The starting design was a 121-residue nanobody set against a Roadblock/LAMTOR2 domain-containing protein from Opitutaceae.

Target sequence: MQPDGSVAGEVLGAVIEMPSGGGYDTLAAYADGTARYLNFSGKAIFWDQPDEKIKALCKSLIDSTIPASGAARPRTTLSLPKGDAQVTLLTRSGNYVIVNPPQSVVEAGAALMIEMMNGVKQGKNAPAPKKED

Starting nanobody: QVQLQESGGGLVQPGGSLRLSCAASGRTSGAVYMSWFRQAPGKEREFVAVARLSDGRTFYADSVQGRFTVSRDDAKNTVYLQMNSLKPEDTAVYYCAIVVRLSVNNYKHYWGQGTQVTVSA

Modelled complex:
């Protein structure tokens, strides 16, 4: 049987799940430039503030999933990977998973996570402290 | 509409080499990636290799890194997969795909029919 089309329609985000410290780290990046990080110990970063570099890294991560998206399958379970990394593409038509994505996906995720961590150290993920006219 | 024609599959001994070809015809404007996937009997389709068309950068699955090379000939709208040091675990139907960008964050895959590669001891 020939493969059908893979992920179709607008890709809204990507979620990487990686084994870490006996648990899993999760990084979610959305097309609107927001992101979420949750590590195995429960530390979390919520990135909702506009930031040009974060937005670009979110797009870069999402774009990095496309070359292998032909191997993506509908995600029908919430189970975590069994010692392997996986990435889930969030689309208007449903969620699709790639197990053991190319290293370029992992690298793009690491770049985003590093920038989020640096931004937290500089206070950049917080709302603007006050409005100026 | 894009059509893909694969060729070059066959039977080869372990350690041998094959070169797969995938010729694209029809409308290829908007193409951003040309990729290879494979599917062994009873297994899920898996990513093998890709060429990004904007800059020619290539990416590979870990299982084929260092043994397989993607290349292309723009004049012929053809992508190649050079497969060296073949192993029995490389036995699969190999599919070529072209990814076309329809709009921002919206992509479509066009698939070839597949070509069988069999590596037997």
């Amino acid at each position: 049987m020939q493969p059908d089309g893979s992920v179709a329609g607008e890709v809204l985000g990507a979620v990487i799940e990686m084994p870490s410290g006996g648990g899993y780290d999760t990084l979610a990046a959305y097309a609107d430039g927001t992101a979420r990080y949750l590590n195995f110990s429960g530390k979390a970063i919520f990135w909702d503030q506009p930031d040009e570099k974060i937005k670009a890294l979110c797009k870069s991560l999402i774009d990095s999933t496309i070359p292998a998206s032909g191997a993506a399958r509908p995600r029908t379970t919430l189970s975590l990977p069994k010692g392997d990394a996986q990435v889930t593409l969030l689309t208007r038509s449903g969620n699709y998973v790639i197990v053991n994505p190319p290293q370029s996906v992992v690298e793009a995720g690491a770049a985003l996570m590093i920038e989020m961590m640096n931004g937290v150290k500089q206070g950049k993920n917080a709302p603007a402290p006050k409005k100026e006219d | 509409q894009v059509q893909l024609q694969e060729s070059g599959g066959g039977l080869v001994q372990p350690g041998g080499s094959l070169r797969l070809s995938c010729a694209a015809s029809g409308r290829t404007s908007g193409a951003v990636y040309m990729s290879w996937f494979r599917q062994a009997p009873g297994k899920e389709r898996e990513f093998v290799a890709v060429a990004r068309l904007s800059d020619g950068r290539t990416f590979y699955a870990d299982s084929v890194q260092g043994r397989f090379t993607v290349s292309r000939d723009d004049a012929k709208n053809t992508v190649y997969l050079q497969m060296n040091s073949l192993k029995p675990e490389d036995t699969a139907v190999y599919y070529c795909a072209i990814v076309v960008r329809l709009s921002v964050n919206n992509y479509k895959h066009y698939w070839g029919q597949g070509t069988q590669v069999t590596v037997s001891a």

All structures and binding changes described here were predicted by computation, not observed in experiments. Residues are numbered sequentially along each chain, not by an antibody scheme.

The nanobody sat on a helical stretch of the target from I66 to A71. Its CDR residues Y33, S35, V50 and Y107 gathered around target I66 and P67, while framework residues F37, R45, F47 and W111 covered target P3, A68, G70, A71 and P102. CDR3 also reached the target loop around V11. This design was the first lead.

## Round 1: Y33D+S35I

In CDR1, Y33 rested against target I66 and P67, and S35 hydrogen-bonded to the P67 backbone. Once the binder acquired Y33D+S35I, the complex was predicted to be far less stable, and the pair was dropped. No reliable pose emerged. A charge beside nonpolar residues and the loss of the serine hydroxyl could each have hurt.

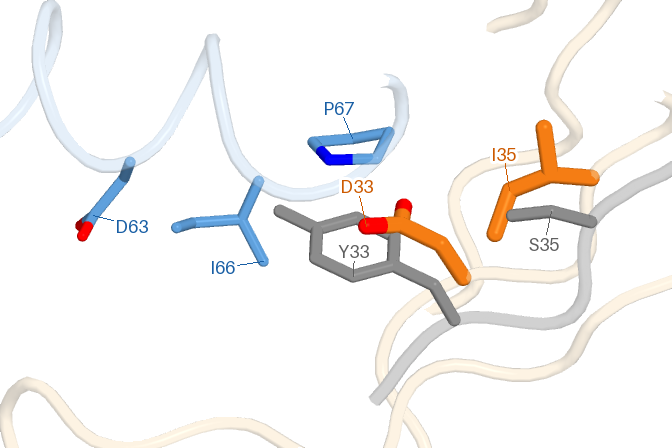
Y33D+S35I near target D63, I66 and P67, with old side chains in gray, new ones in orange and target residues in blue. In every panel, a dashed line is a polar contact in that particular model; a bond that most other predictions lack is treated as absent in the text.

## Round 2: V50I+F59L

In CDR2, V50 touched target P67 and F59 lay against target S104. With V50I+F59L, predicted affinity fell sharply, so the current lead stayed. The variant could not be placed with confidence. Both mutations preserved hydrophobicity, which suggested that shape mattered, though neither could be blamed individually.

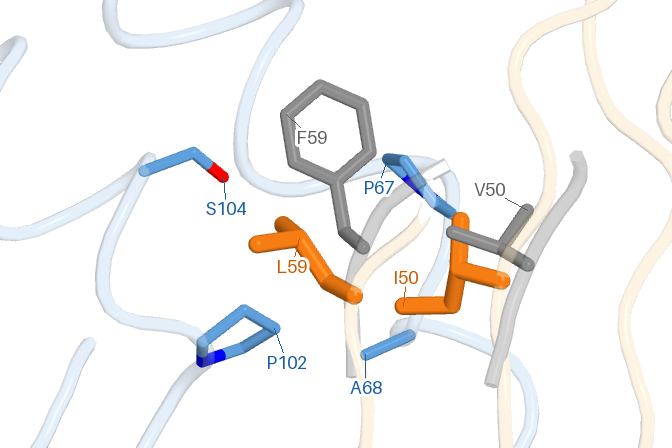
V50I+F59L beside target P67, A68, P102 and S104.

## Round 3: N105M+Y107W

In CDR3, N105 made a backbone-to-backbone hydrogen bond with target V11, and Y107 leaned on target I66. Carrying N105M+Y107W, the binder roughly matched the current lead in modelled binding, and the pair was not kept.

M105 retained the bond and reached target A31, K59 and I62, while W107 spread over target V11, I62, D63 and I66. Binder Y33 and R101 also engaged target D63. Why the added contacts brought no gain was unclear.

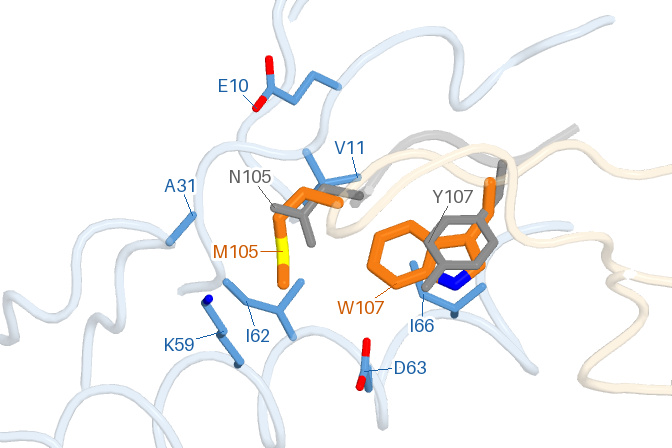
N105M+Y107W among target V11, A31, K59, I62, D63 and I66.

## Round 4: N106V

N106 in CDR3 lay against target G9. Judged against the current lead, N106V made little difference to computed binding and was set aside. The valine touched target E10 instead, apparently trading one modest loop contact for another.

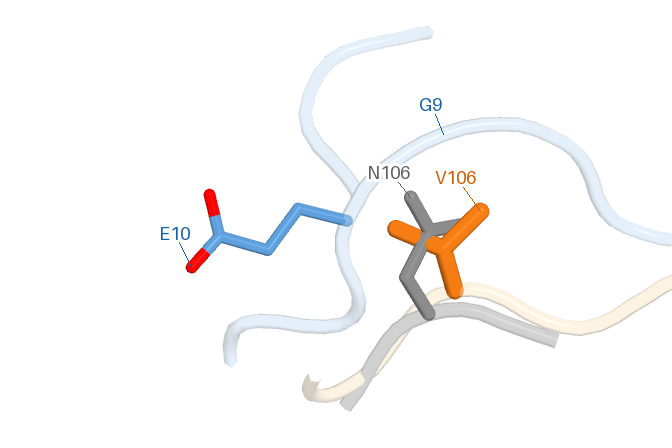
N106V next to target G9 and E10.

## Round 5: Y33L

This mutation replaced the CDR1 ring lying on target I66 and P67 with a branched aliphatic side chain. When Y33L was applied, predicted binding weakened greatly, and tyrosine stayed. Leucine touched the same residues, but binder S35 lost its bond to the target P67 backbone. Hydrophobicity alone seemed insufficient, perhaps because a broad, flat ring fitted this surface better.

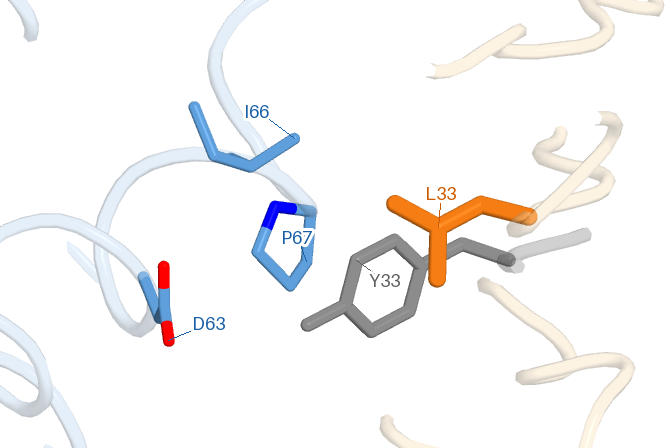
Y33L facing target D63, I66 and P67.

## Round 6: Y107R+H109S

In CDR3, Y107 contacted target I66, while H109 touched target S6, S69 and G70 and hydrogen-bonded to the G70 backbone. The binder with Y107R+H109S fell far short of the current lead in predicted binding and was discarded. It had no dependable pose. Removing both rings may have cost too much packing, but their contributions were not separated.

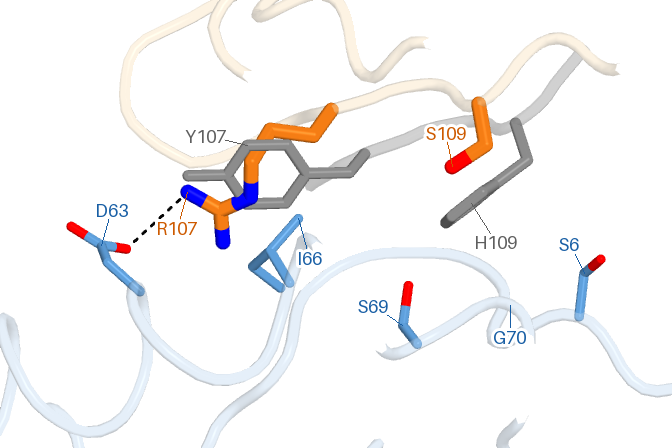
Y107R+H109S with target S6, D63, I66, S69 and G70.

## Round 7: Y33E

Here glutamate replaced the CDR1 tyrosine covering target I66 and P67. With Y33E in the binder, the complex was expected to be much less stable, and the mutation was rejected. No trustworthy pose was found. A carboxylate is costly to bury against nonpolar residues, and nearby target D63 may have repelled it.

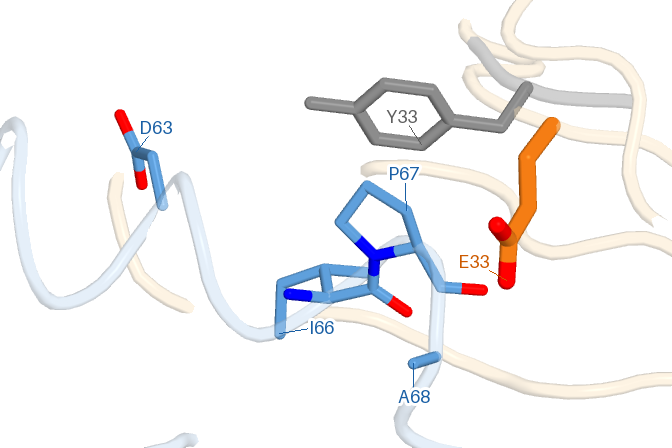
Y33E near target D63, I66, P67 and A68.

## Round 8: N105W

Binder N105 in CDR3 held target V11 only through its backbone. With N105W, predicted affinity increased, and this variant became the current lead.

Tryptophan kept the backbone bond and settled against target V11, A31, K59 and I62. Target D63 gained a backbone hydrogen bond from binder Y33 and a salt bridge with binder R101, although binder S35 lost its hydrogen bond and H109 some packing. The large ring probably helped by covering a mostly nonpolar patch. Methionine had reached much the same patch without benefit, but only in combination with Y107W.

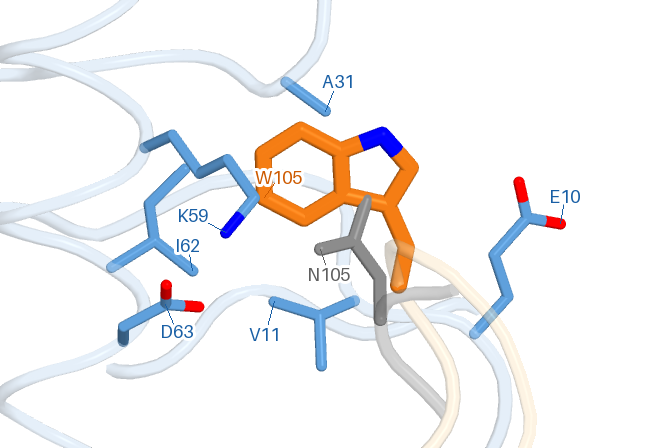
N105W among target E10, V11, A31, K59, I62 and D63.

## Round 9: V104S

V104 in CDR3 only grazed target K59. The variant carrying V104S was about level with the current lead in computed binding and was not adopted. Serine made no lasting target contact, while binder S35 and H109 gained hydrogen bonds to target P67 and S69, respectively. The valine had probably contributed little.

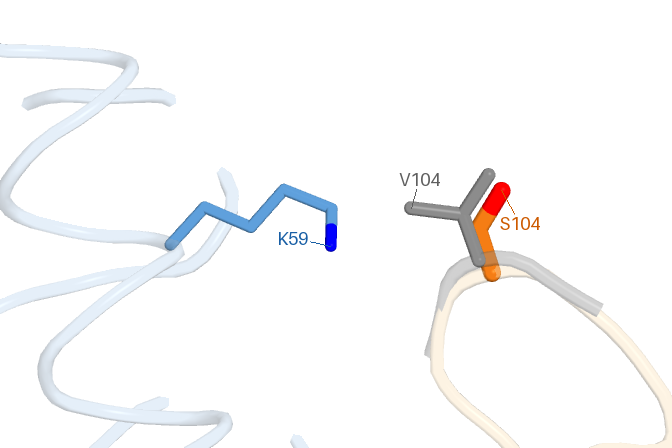
V104S beside target K59.

## Round 10: V50Y+V99Q

V50 in CDR2 sat on target P67, and V99 in CDR3 just brushed target I66. Relative to the current lead, V50Y+V99Q greatly diminished predicted binding, so the lead was unchanged. Without a credible pose, contacts could not explain the loss, and it could have come from either mutation or from their combination.

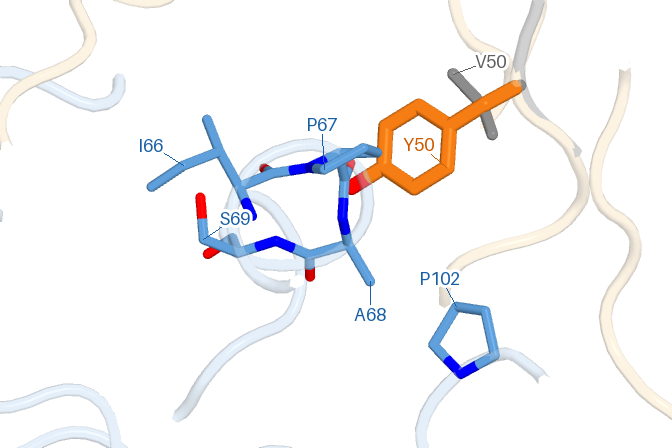
V50Y, with the variant laid onto the earlier design's pose, near target I66, P67, A68, S69 and P102.

## Round 11: W105Y

Binder W105 bonded to the target V11 backbone and covered target V11, A31, K59 and I62. When W105Y was applied, modelled binding was essentially unchanged, and the lead kept tryptophan. Tyrosine preserved the bond and all the packing except that on V11, while binder S35, R45 and H109 gained hydrogen bonds. A smaller aromatic ring appeared sufficient for this patch.

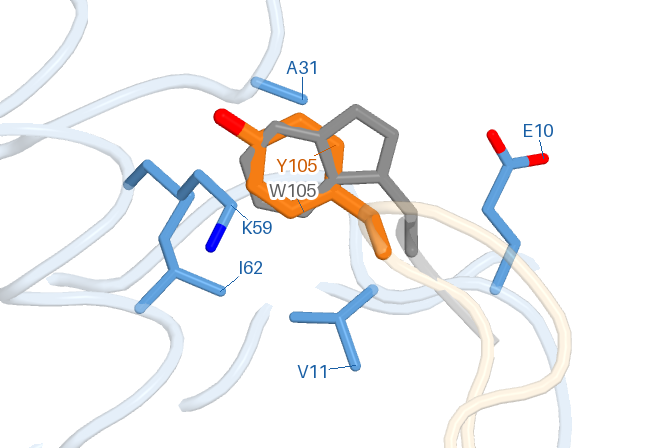
W105Y against target E10, V11, A31, K59 and I62.

## Round 12: N106R

In the current lead, N106 of CDR3 touched target E10 and hydrogen-bonded to its backbone. The binder with N106R roughly matched the lead in predicted affinity and was not carried forward. Arginine still touched E10, but lost the bond and formed no salt bridge. Placing an opposite charge nearby was evidently not enough to create one.

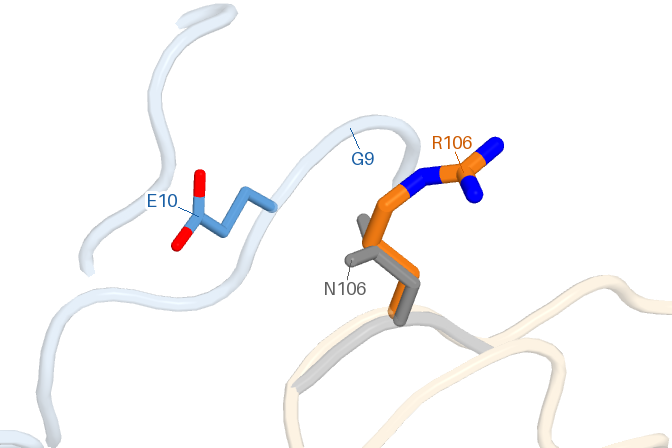
N106R alongside target G9 and E10.

## Round 13: V50Y

V50, the CDR2 residue resting on target P67, was now mutated alone. Once the binder acquired V50Y, the complex was predicted to be more stable, and the mutation joined N105W in the current lead.

Tyrosine stayed on target P67, extended to P102 and S104, and hydrogen-bonded to S104. Binder S35 and R45 also gained bonds to the target backbone. The ring likely helped by spanning prolines that valine could not bridge, while offering a polar group to the serine. V50Y alone therefore did not account for the loss in round 10.

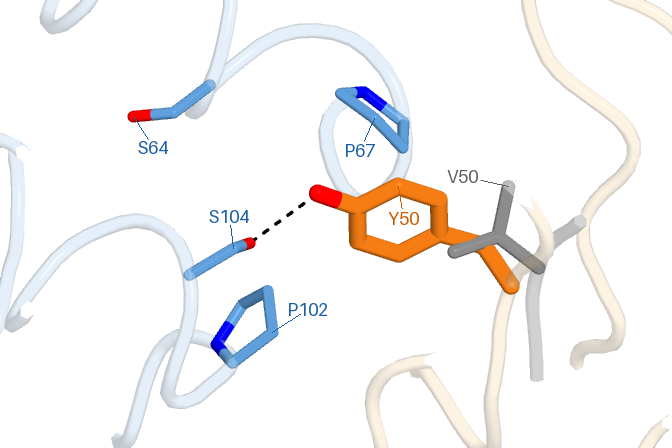
V50Y with target S64, P67, P102 and S104.

## Round 14: R57K

R57 in CDR2 formed a salt bridge with target E107. With R57K, expected affinity stayed about the same, and arginine was retained. Lysine found no stable target contact, so the bridge was probably worth little, as is common for ion pairs exposed to water.

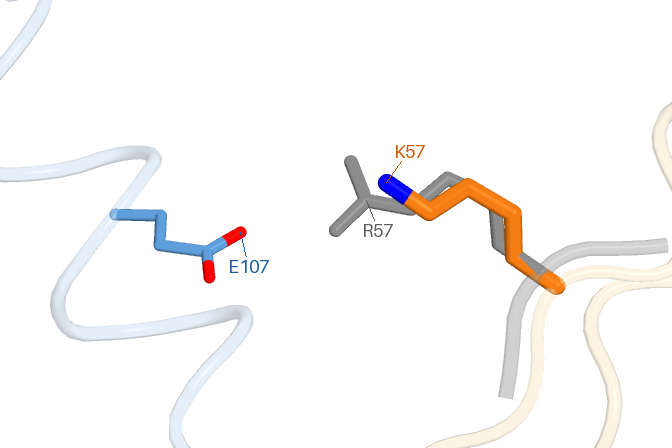
R57K near target E107.

## Round 15: V99Q+W105Y

In CDR3, V99 made only glancing contact with target I66, while W105 lay on target V11, A31, K59 and I62. Carrying V99Q+W105Y, the binder outperformed the current lead in predicted binding and replaced it.

Q99 packed against target I66. Y105 kept the V11 backbone bond and most of the packing, and added a hydrogen bond to the target A31 backbone. Binder V104 and N106 gained packing, while R45, N106 and H109 gave up hydrogen bonds.

Fuller coverage of I66 and the A31 bond may both have helped, but neither mutation was tested alone on this lead. The variant differed from that of round 10 only by W105Y, itself neutral in round 11, suggesting that these positions depended on one another.

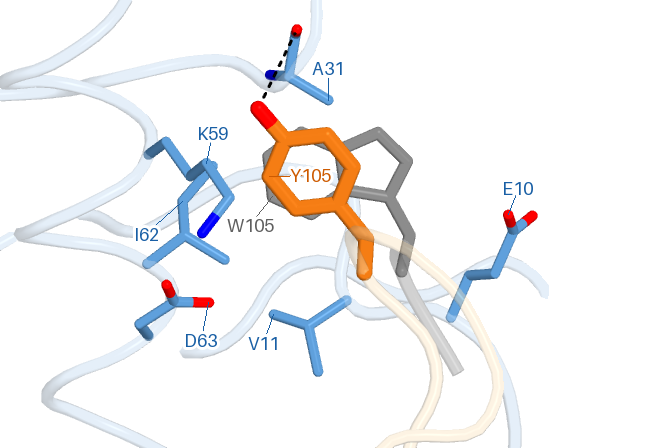
W105Y among target E10, V11, A31, K59, I62 and D63.

## Round 16: Y33W+V104I

Y33 in CDR1 covered target I66 and P67 and bonded to the D63 backbone, while V104 in CDR3 touched target K59. Judged against the current lead, Y33W+V104I conferred no clear change in computed binding and was not kept.

W33 packed against target D63, I66 and P67 without the hydrogen bond, and I104 stayed on K59. Binder Y105 lost its bond to target A31. Set beside the leucine and glutamate results, this suggested that position 33 needed an aromatic ring more than a hydroxyl.

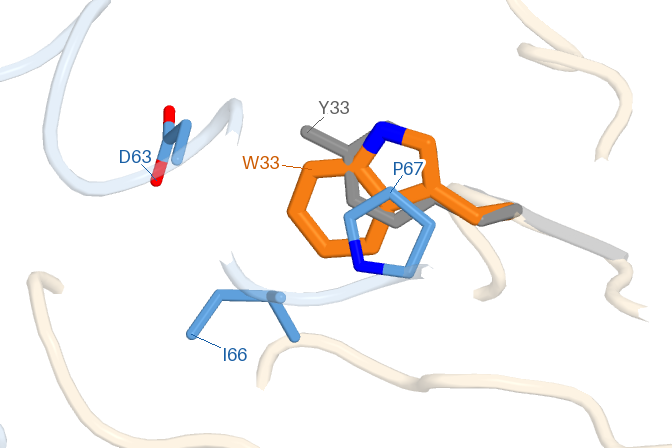
Y33W facing target D63, I66 and P67.

## The resulting design

The best design was the round 15 lead, V50Y+V99Q+N105Y relative to the start. It was predicted to bind far better than the starting nanobody, with a confidently modelled interface.

Final sequence: QVQLQESGGGLVQPGGSLRLSCAASGRTSGAVYMSWFRQAPGKEREFVAYARLSDGRTFYADSVQGRFTVSRDDAKNTVYLQMNSLKPEDTAVYYCAIQVRLSVYNYKHYWGQGTQVTVSA

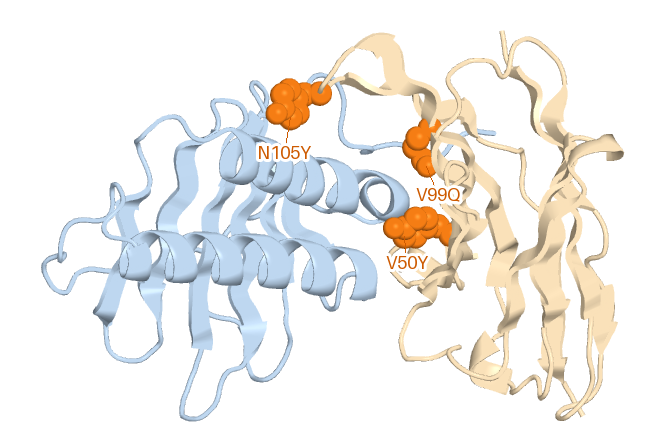
The whole final complex, with the target in pale blue, the binder in pale orange and side chains that differ from the start as orange spheres.

## What the predictions favored

The predictions favored aromatic binder residues on the target's nonpolar patches: tyrosine or tryptophan at 33 over target I66 and P67, tyrosine at 50 reaching target P102 and S104, and a ring at 105 against target A31, K59 and I62, with its backbone bonded to target V11. Alongside binder Y50, glutamine at 99 was favored with tyrosine at 105 but not with tryptophan. Framework residues F37, R45, F47 and W111 also lined the final interface, though they were never varied.

Binder positions 57, 104 and 106 tolerated the mutations tried without any predicted gain. The clearest thing to avoid was an acidic or aliphatic replacement at 33. V50I+F59L and Y107R+H109S were also strongly disfavored, though only as pairs. Extra contacts did not always improve predicted binding, and the best result came from a compatible set of side chains that combined ring packing with hydrogen bonds to the target.